A helical minibinder against a DUF7480 domain-containing protein

The starting design was a 92-residue minibinder that sat with two helices across the strands and adjoining loops of its target, a DUF7480 domain-containing protein. A third helix lay beside the target's N-terminal segment. All structures and binding outcomes here were computed, not measured.

Target sequence: MKNKILLGVVFLLTGCPGPGDRMVGRVSTTAFLKDNRVCVVSPLEPQESITAIQINSDKSDSFHRVFDDKPVYVPKGECLPVFGFKFTTGERYYFAYEVQSAKSVSHLVTADFSYPKE

Starting binder: NPFYFFFMMNAEALEKQLRRLENEPLSLEEAQRTLGRAQRFLTRAYNMMMNLLQQYGDDPEYADDAEELKRLFPYYEARFLAARARVEAMAQ

Folding the sequences together gives this model.
Amino acid sequence: MKNKILLGVVFLLTGCPGPGDRMVGRVSTTAFLKDNRVCVVSPLEPQESITAIQINSDKSDSFHRVFDDKPVYVPKGECLPVFGFKFTTGERYYFAYEVQSAKSVSHLVTADFSYPKE
Amino acid sequence: NPFYFFFMMNAEALEKQLRRLENEPLSLEEAQRTLGRAQRFLTRAYNMMMNLLQQYGDDPEYADDAEELKRLFPYYEARFLAARARVEAMAQ
């Protein structure tokens, strides 16, 4: 039986690439304190944008958000958004950003950060 | 597992769009926009599932997560395809 619109049907039928393909599932980056604000350094390429965020800590509540239609691009080297999340001195935080690309498979950008006490 | 978590976030957003397509009297233009959002969330969920399977598919610690995603994704895909067929019929 033919499906007249094939693009939306075949997600499960694409063969899995073997190990060693250039599929990138996770890219690590750094986070640091800049002018009393936490900066997660963007590693994004020009065709990439973030579509969701998660922030977790060992001691405090987590934060997450999914973007509906408007992915956010942040040039490489600039700070990824943290959406006003309140950080506590002396705590350790873990960031994950969902990244989509117009030309490649989606992946995560991750970072960890220990907020200094001083 | 972070890929499992992001799959579920995209699936929740997809569910909202699918419910609108299934239950609300949308105009053709509204239905097409809503279908476009649903397709993007479905694609993002698919990508998170594939990342989990690629990196953790043989890990017994995450076997339950992997099986859950393999069950959930076809369920959402089937609902999306049905909604797409209805919107396409509206356009004719």

On binder helix 1, Phe6 rested among the target's Ala52, Ile53, Gln54, Ala96, Glu98 and Leu108. Helix 2 presented Arg37 and Arg40 to the target's Asp69, and Arg44 to its Glu98, while Asn47 and Asn51 hydrogen-bonded to its Ser106.

The first trial made Phe5Asp in helix 1, where the ring had lain against the target's Gln54 and His64. Predicted binding was stronger, and this variant became the template, the best design so far and the base for further mutations. The aspartate gave up His64 but hydrogen-bonded to Gln54, whose amide probably suited a polar partner better than an aromatic one.

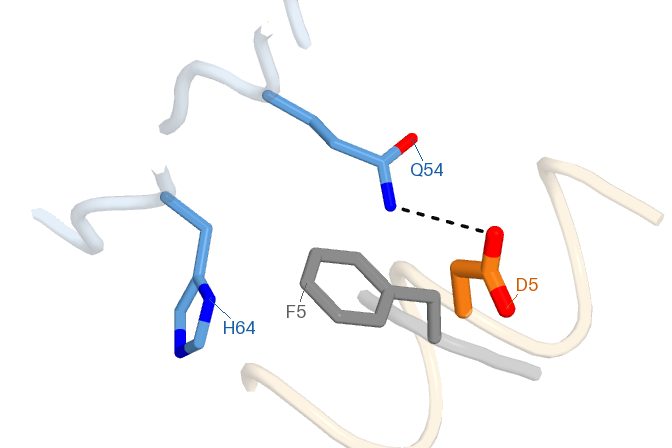
Phe5Asp beside target Gln54 and His64, with the old side chain gray, the new one orange and target residues blue. The close-ups each come from a single predicted structure, whose polar contacts are dashed; a bond that most other predictions lack is treated as absent in the text.

Next came Asn10Arg/Asn51Tyr. In the template, Asn10 on helix 1 hydrogen-bonded to the target's Glu98, and Asn51 on helix 2 grazed its Val24, Gly25 and Ser106. Computed binding went down sharply. Arg10 formed salt bridges with target Asp68 and Glu98, and Tyr51 pressed against the residues the asparagine had grazed, but the binder shifted and its Arg44 lost a hydrogen bond to the backbone of target Phe67. The larger side chains may have disturbed the fit, though neither could be blamed alone.

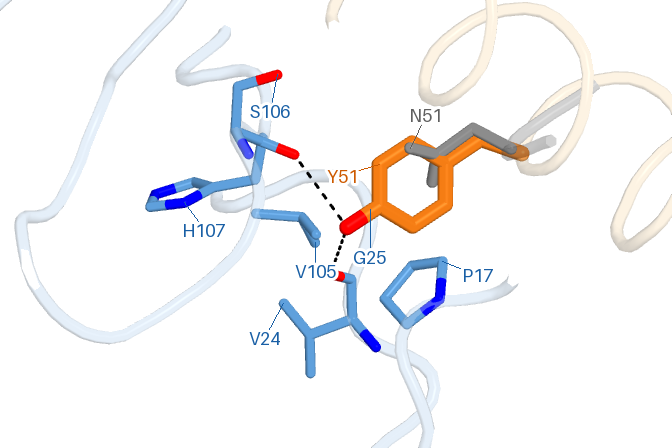
Asn51Tyr with target Val24, Gly25, Ser106 and their neighbours.

Phe41Leu replaced a helix 2 ring that spanned the target's Val66 and Asp68. The variant was predicted to bind worse. Leucine touched only Asp68, and binder Arg44 again lost its backbone hydrogen bond. The smaller side chain probably could not cover the hydrophobic Val66.

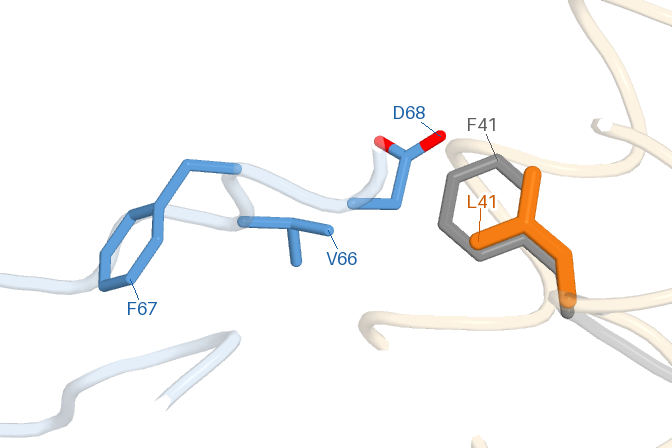
Phe41Leu next to target Val66, Phe67 and Asp68.

Arg44Pro changed the helix 2 arginine that lay against the target's Thr51 and bonded to its Phe67 backbone. The predicted loss was large, and the binder could no longer be placed reliably on the target. Proline cannot donate that hydrogen bond and tends to break helices, so the mutation probably damaged both a contact and the helix supporting it.

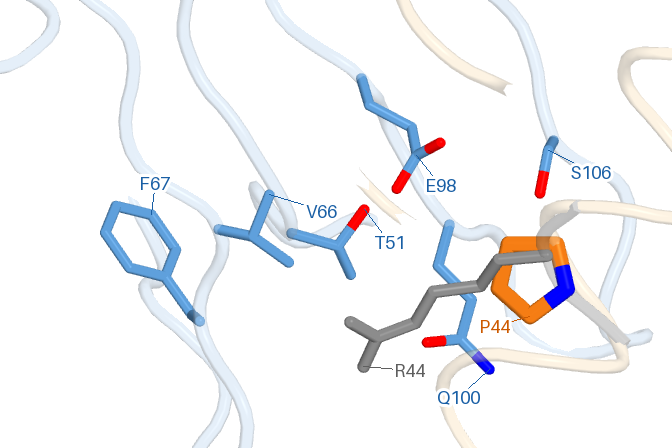
Arg44Pro laid onto the template's pose, near target Thr51, Phe67 and Glu98.

Further along helix 2, Gln55Asp altered a residue that only brushed the target's Gly25 and Arg26. The modelled interaction got much weaker. Asp55 did make a salt bridge with Arg26, but with the binder in a different pose. Perhaps such a short side chain could reach the arginine only at the expense of the remaining interface.

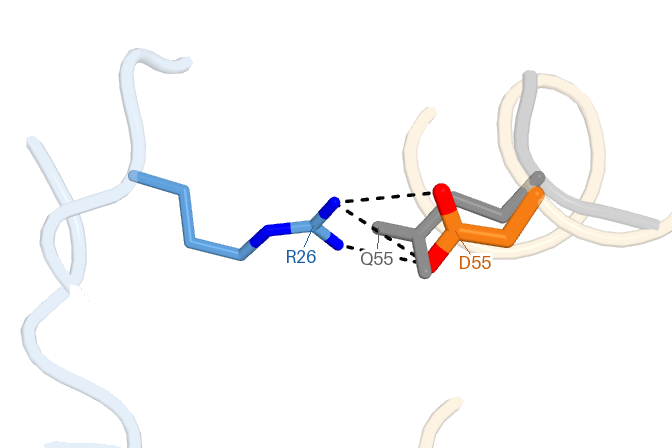
Gln55Asp and target Arg26, with the old binder laid onto the new pose.

Arg37Ser shortened a helix 2 side chain that, in this template, leaned on the target's Asp68. Computed binding went up, and the mutation joined Phe5Asp in the template. Ser37 hydrogen-bonded to Asp68, the pose shifted, and binder Arg40 gained a salt bridge to the same aspartate. A small polar residue here may have given the neighbouring arginine better access to the acidic loop.

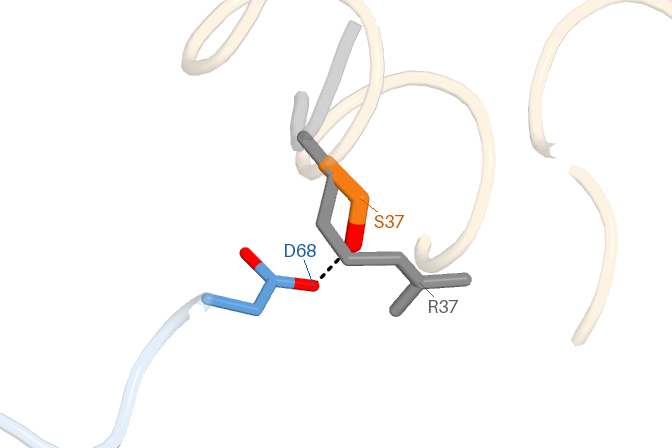
Arg37Ser beside target Asp68.

Asn51Asp put a charge on a helix 2 residue that now rested against the target's Met23. Predicted binding was far weaker, and no dependable arrangement of the complex emerged. In the starting design this asparagine had bonded to the backbone of target Ser106. Aspartate has nearly the same shape but no side-chain donor, and its charge was probably costly so close to the target's backbone.

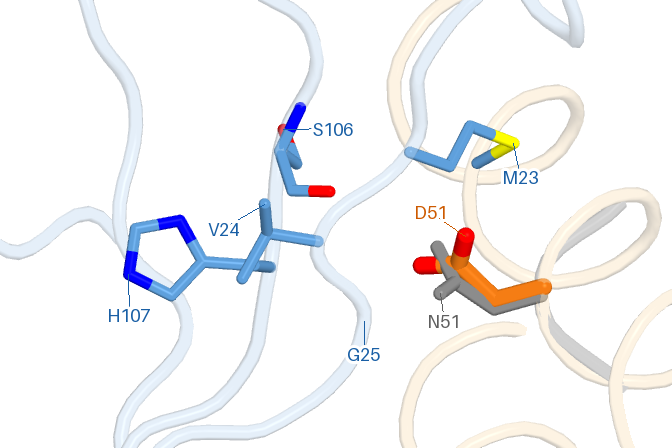
Asn51Asp laid onto the template's pose, near target Met23, Gly25 and Ser106.

Phe3Tyr/Gln55Glu changed both main helices. Phe3 had covered the target's Gly25 and Leu108, while Gln55 made only glancing contact with its Gly25 and Arg26. The pair gave a predicted gain, and both mutations entered the template. Tyr3 kept the ring contacts and added a hydrogen bond to the Gly25 backbone, Glu55 formed a salt bridge with Arg26, and binder Gln54 bonded to the backbone of target Met23. Glutamate's extra methylene may have allowed the pairing without the rearrangement seen with aspartate, but the credit could not be divided between the two mutations.

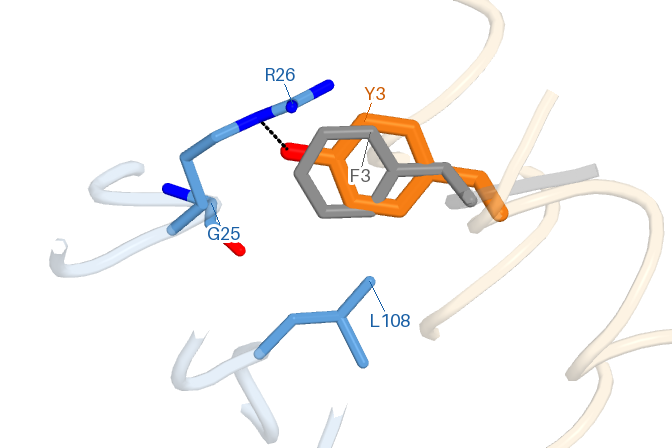
Phe3Tyr with target Gly25, Arg26 and Leu108.

Ala13Lys lengthened a helix 1 residue that just reached the target's Val66. Computed binding fell steeply. The lysine lay against Val66, while binder Ser37 and Arg40 lost their bonds to target Asp68, and Arg44 lost one to the backbone of target Thr51. A long, charged side chain over the valine may have crowded this polar network.

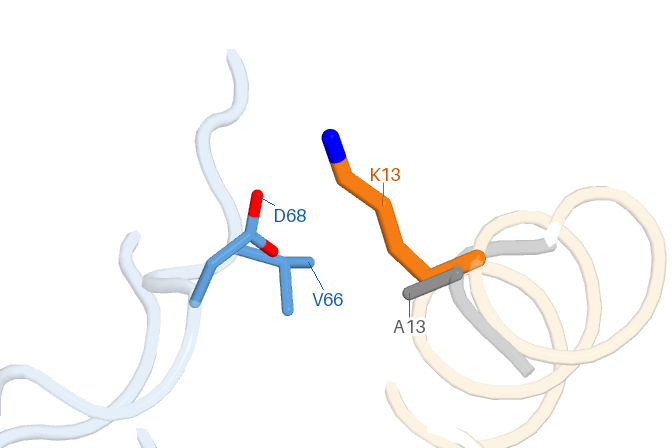
Ala13Lys near target Val66 and Asp68.

Asp5Leu exchanged the aspartate that hydrogen-bonded to the target's Gln54 for a hydrophobic residue of similar shape. This variant was predicted to bind much worse. Leucine still touched that glutamine, but its side chain could not hydrogen-bond to it. With phenylalanine also having fared worse than aspartate, polarity or charge seemed to matter more here than hydrophobic contact.

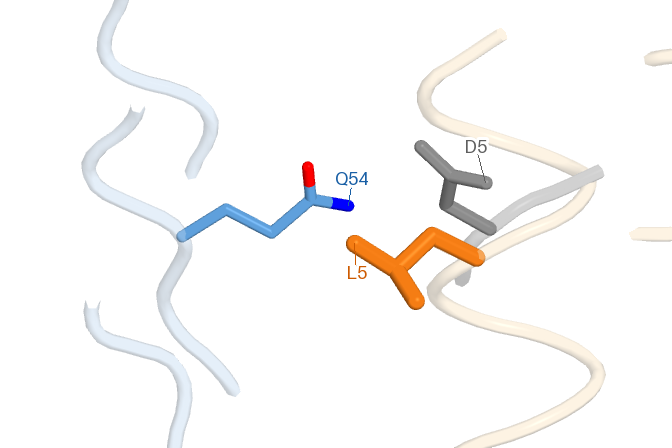
Asp5Leu beside target Gln54.

Phe41Arg/Thr43Tyr altered two helix 2 residues: Phe41 sat on the target's Val66 and Asp68, and Thr43 skimmed its Thr14. The result was a large predicted loss. Arg41 kept both contacts and added backbone hydrogen bonds and a salt bridge to Asp68, while Tyr43 only grazed target Val105. However, binder Ser37 and Arg40 both let go of Asp68. The new arginine may have displaced the aspartate's existing partners, although a cost from the tyrosine could not be excluded.

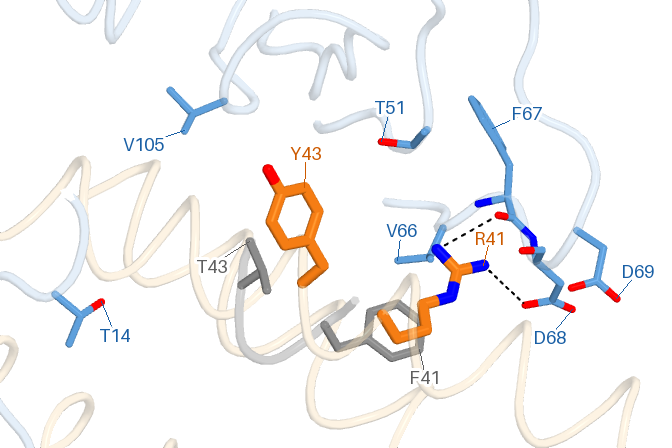
Phe41Arg/Thr43Tyr with target residues including Thr14, Val66, Asp68 and Val105.

On helix 3, Leu81Glu changed a residue that had no consistent target contact in the template. Predicted binding was essentially unchanged, and the template was kept. The glutamate found no lasting partner either, which probably explained why the charge mattered so little.

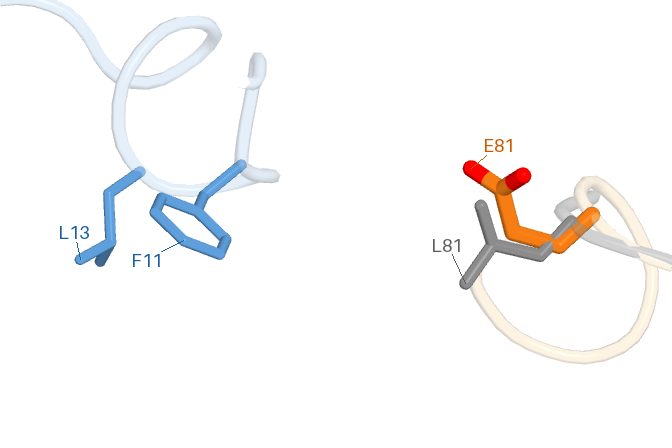
Leu81Glu with target Phe11 and Leu13.

Asn10Phe put a ring in place of the helix 1 amide that bonded to the target's Glu98. The modelled interaction stayed about as strong, and the mutation was not carried forward. Phe10 lay against target Ala52, Val66 and Glu98, but the asparagine's hydrogen bond was gone, as was the one from binder Asp5 to target Gln54. Added packing apparently offset the lost polar contacts.

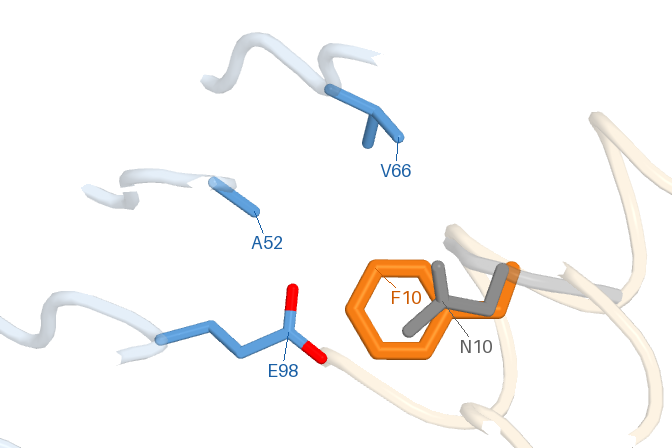
Asn10Phe among target Ala52, Val66 and Glu98.

Arg84Leu removed a charge from a helix 3 position with no persistent partner on the target. Computed binding held roughly level, leaving the template as it was. Leucine made no stable contact either, suggesting that this position lay outside the working interface.

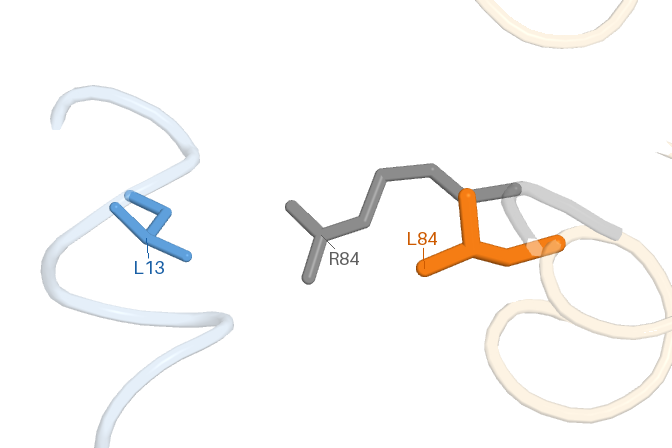
Arg84Leu with target Leu13.

Arg40Tyr replaced the helix 2 arginine that bridged the target's Asp68 and Asp69. Predicted binding became much weaker. Tyrosine hydrogen-bonded to target Gln100 instead, while binder Ser37 lost its bond to Asp68 and Phe41 came off target Val66. A neutral ring was probably a poor substitute for a positive charge facing adjacent carboxylates.

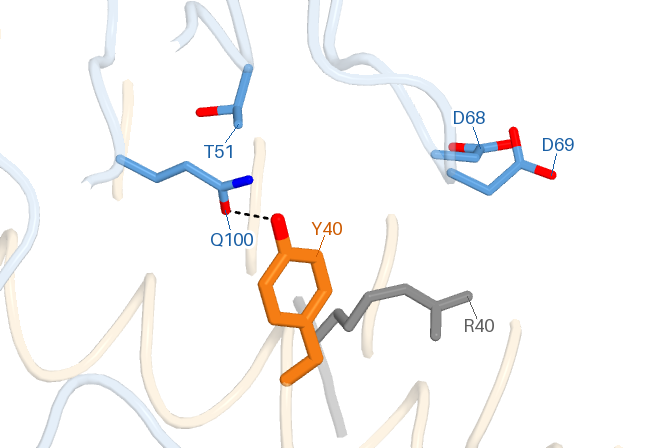
Arg40Tyr with target Thr51, Asp68, Asp69 and Gln100.

In Thr43Leu/Glu77Leu, the helix 2 threonine had lightly touched the target's Thr14, and the helix 3 glutamate had rested on its Leu13. There was no clear predicted gain or loss, and neither mutation was kept. Leu43 met target Cys16 and Leu77 met target Val9, but binder Tyr3 lost its contacts with target Gly25, and binder Gln54 its bond to target Met23. New hydrophobic contacts may simply have balanced those losses.

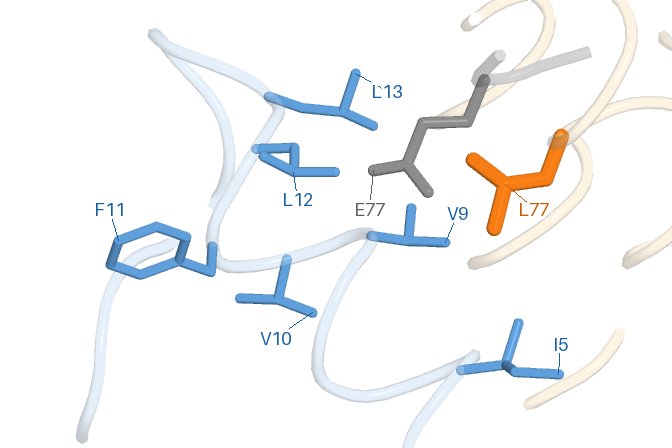
Glu77Leu beside target Ile5 and Val9 through Leu13.

Tyr3Glu/Arg44Lys changed two well-connected residues. Tyr3 bonded to the target's Gly25 backbone and covered its Leu108, while Arg44 bonded to its Thr51 and Phe67 backbones and paired with its Glu98. The modelled interaction got weaker. Lys44 kept the salt bridge but not the backbone bonds. Glu3 still touched Leu108 and paired with target Arg26, which lost its bridge to binder Glu55. Either the missing guanidinium group or competition for Arg26 could have been responsible.

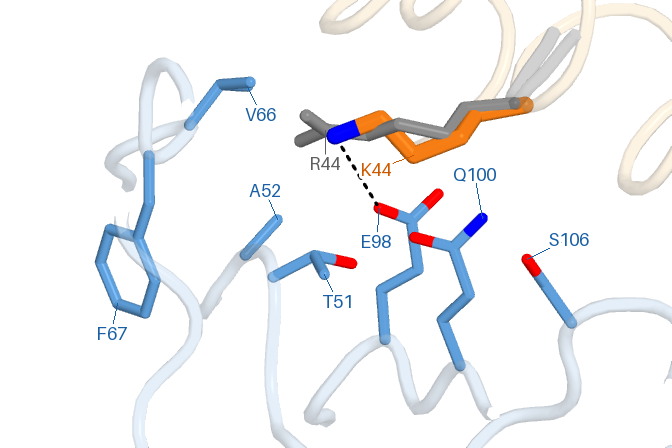
Arg44Lys with target residues including Thr51, Phe67 and Glu98.

The best design overall was the template carrying Phe3Tyr/Phe5Asp/Arg37Ser/Gln55Glu. It was predicted to bind far better than the start, and its interface was modelled with confidence.

Final binder: NPYYDFFMMNAEALEKQLRRLENEPLSLEEAQRTLGSAQRFLTRAYNMMMNLLQEYGDDPEYADDAEELKRLFPYYEARFLAARARVEAMAQ

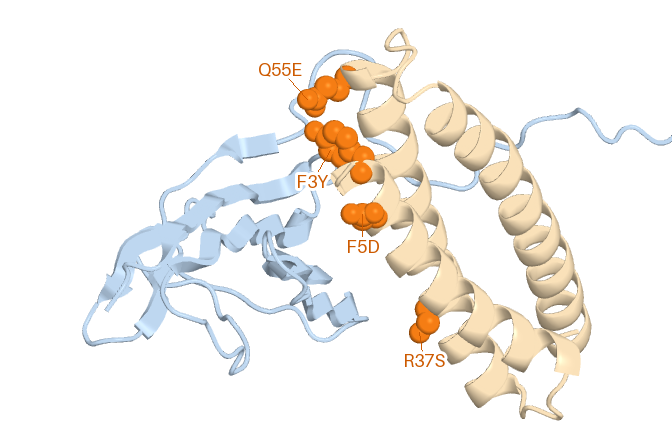
The final complex, with the target pale blue, the binder pale orange and the side chains that differ from the start as orange spheres.

Against this target, the predictions favored a hydrophobic centre surrounded by closely fitted polar contacts. On binder helix 1, Phe6 and Met9 covered the target's strands, although neither was varied. Position 5 did best with aspartate facing target Gln54, and position 10 accepted asparagine or phenylalanine. On helix 2, the favored set was a small polar Ser37 and a positive Arg40 at the target's acidic loop, an aromatic Phe41 over its Val66, and Arg44 engaging both its backbone and Glu98. Near the target's Gly25 and Arg26, the predictions favored a neutral Asn51, with Tyr3 and Glu55 as a pair. Helix 3 appeared tolerant at the positions tried.

The predictions argued against proline at binder position 44, lysine at 13, leucine at 5 or 41, tyrosine at 40, and aspartate at 51 or 55. Several variants gained a salt bridge and still had weaker predicted binding, so a new contact was best judged by what it displaced, especially around the target's Asp68.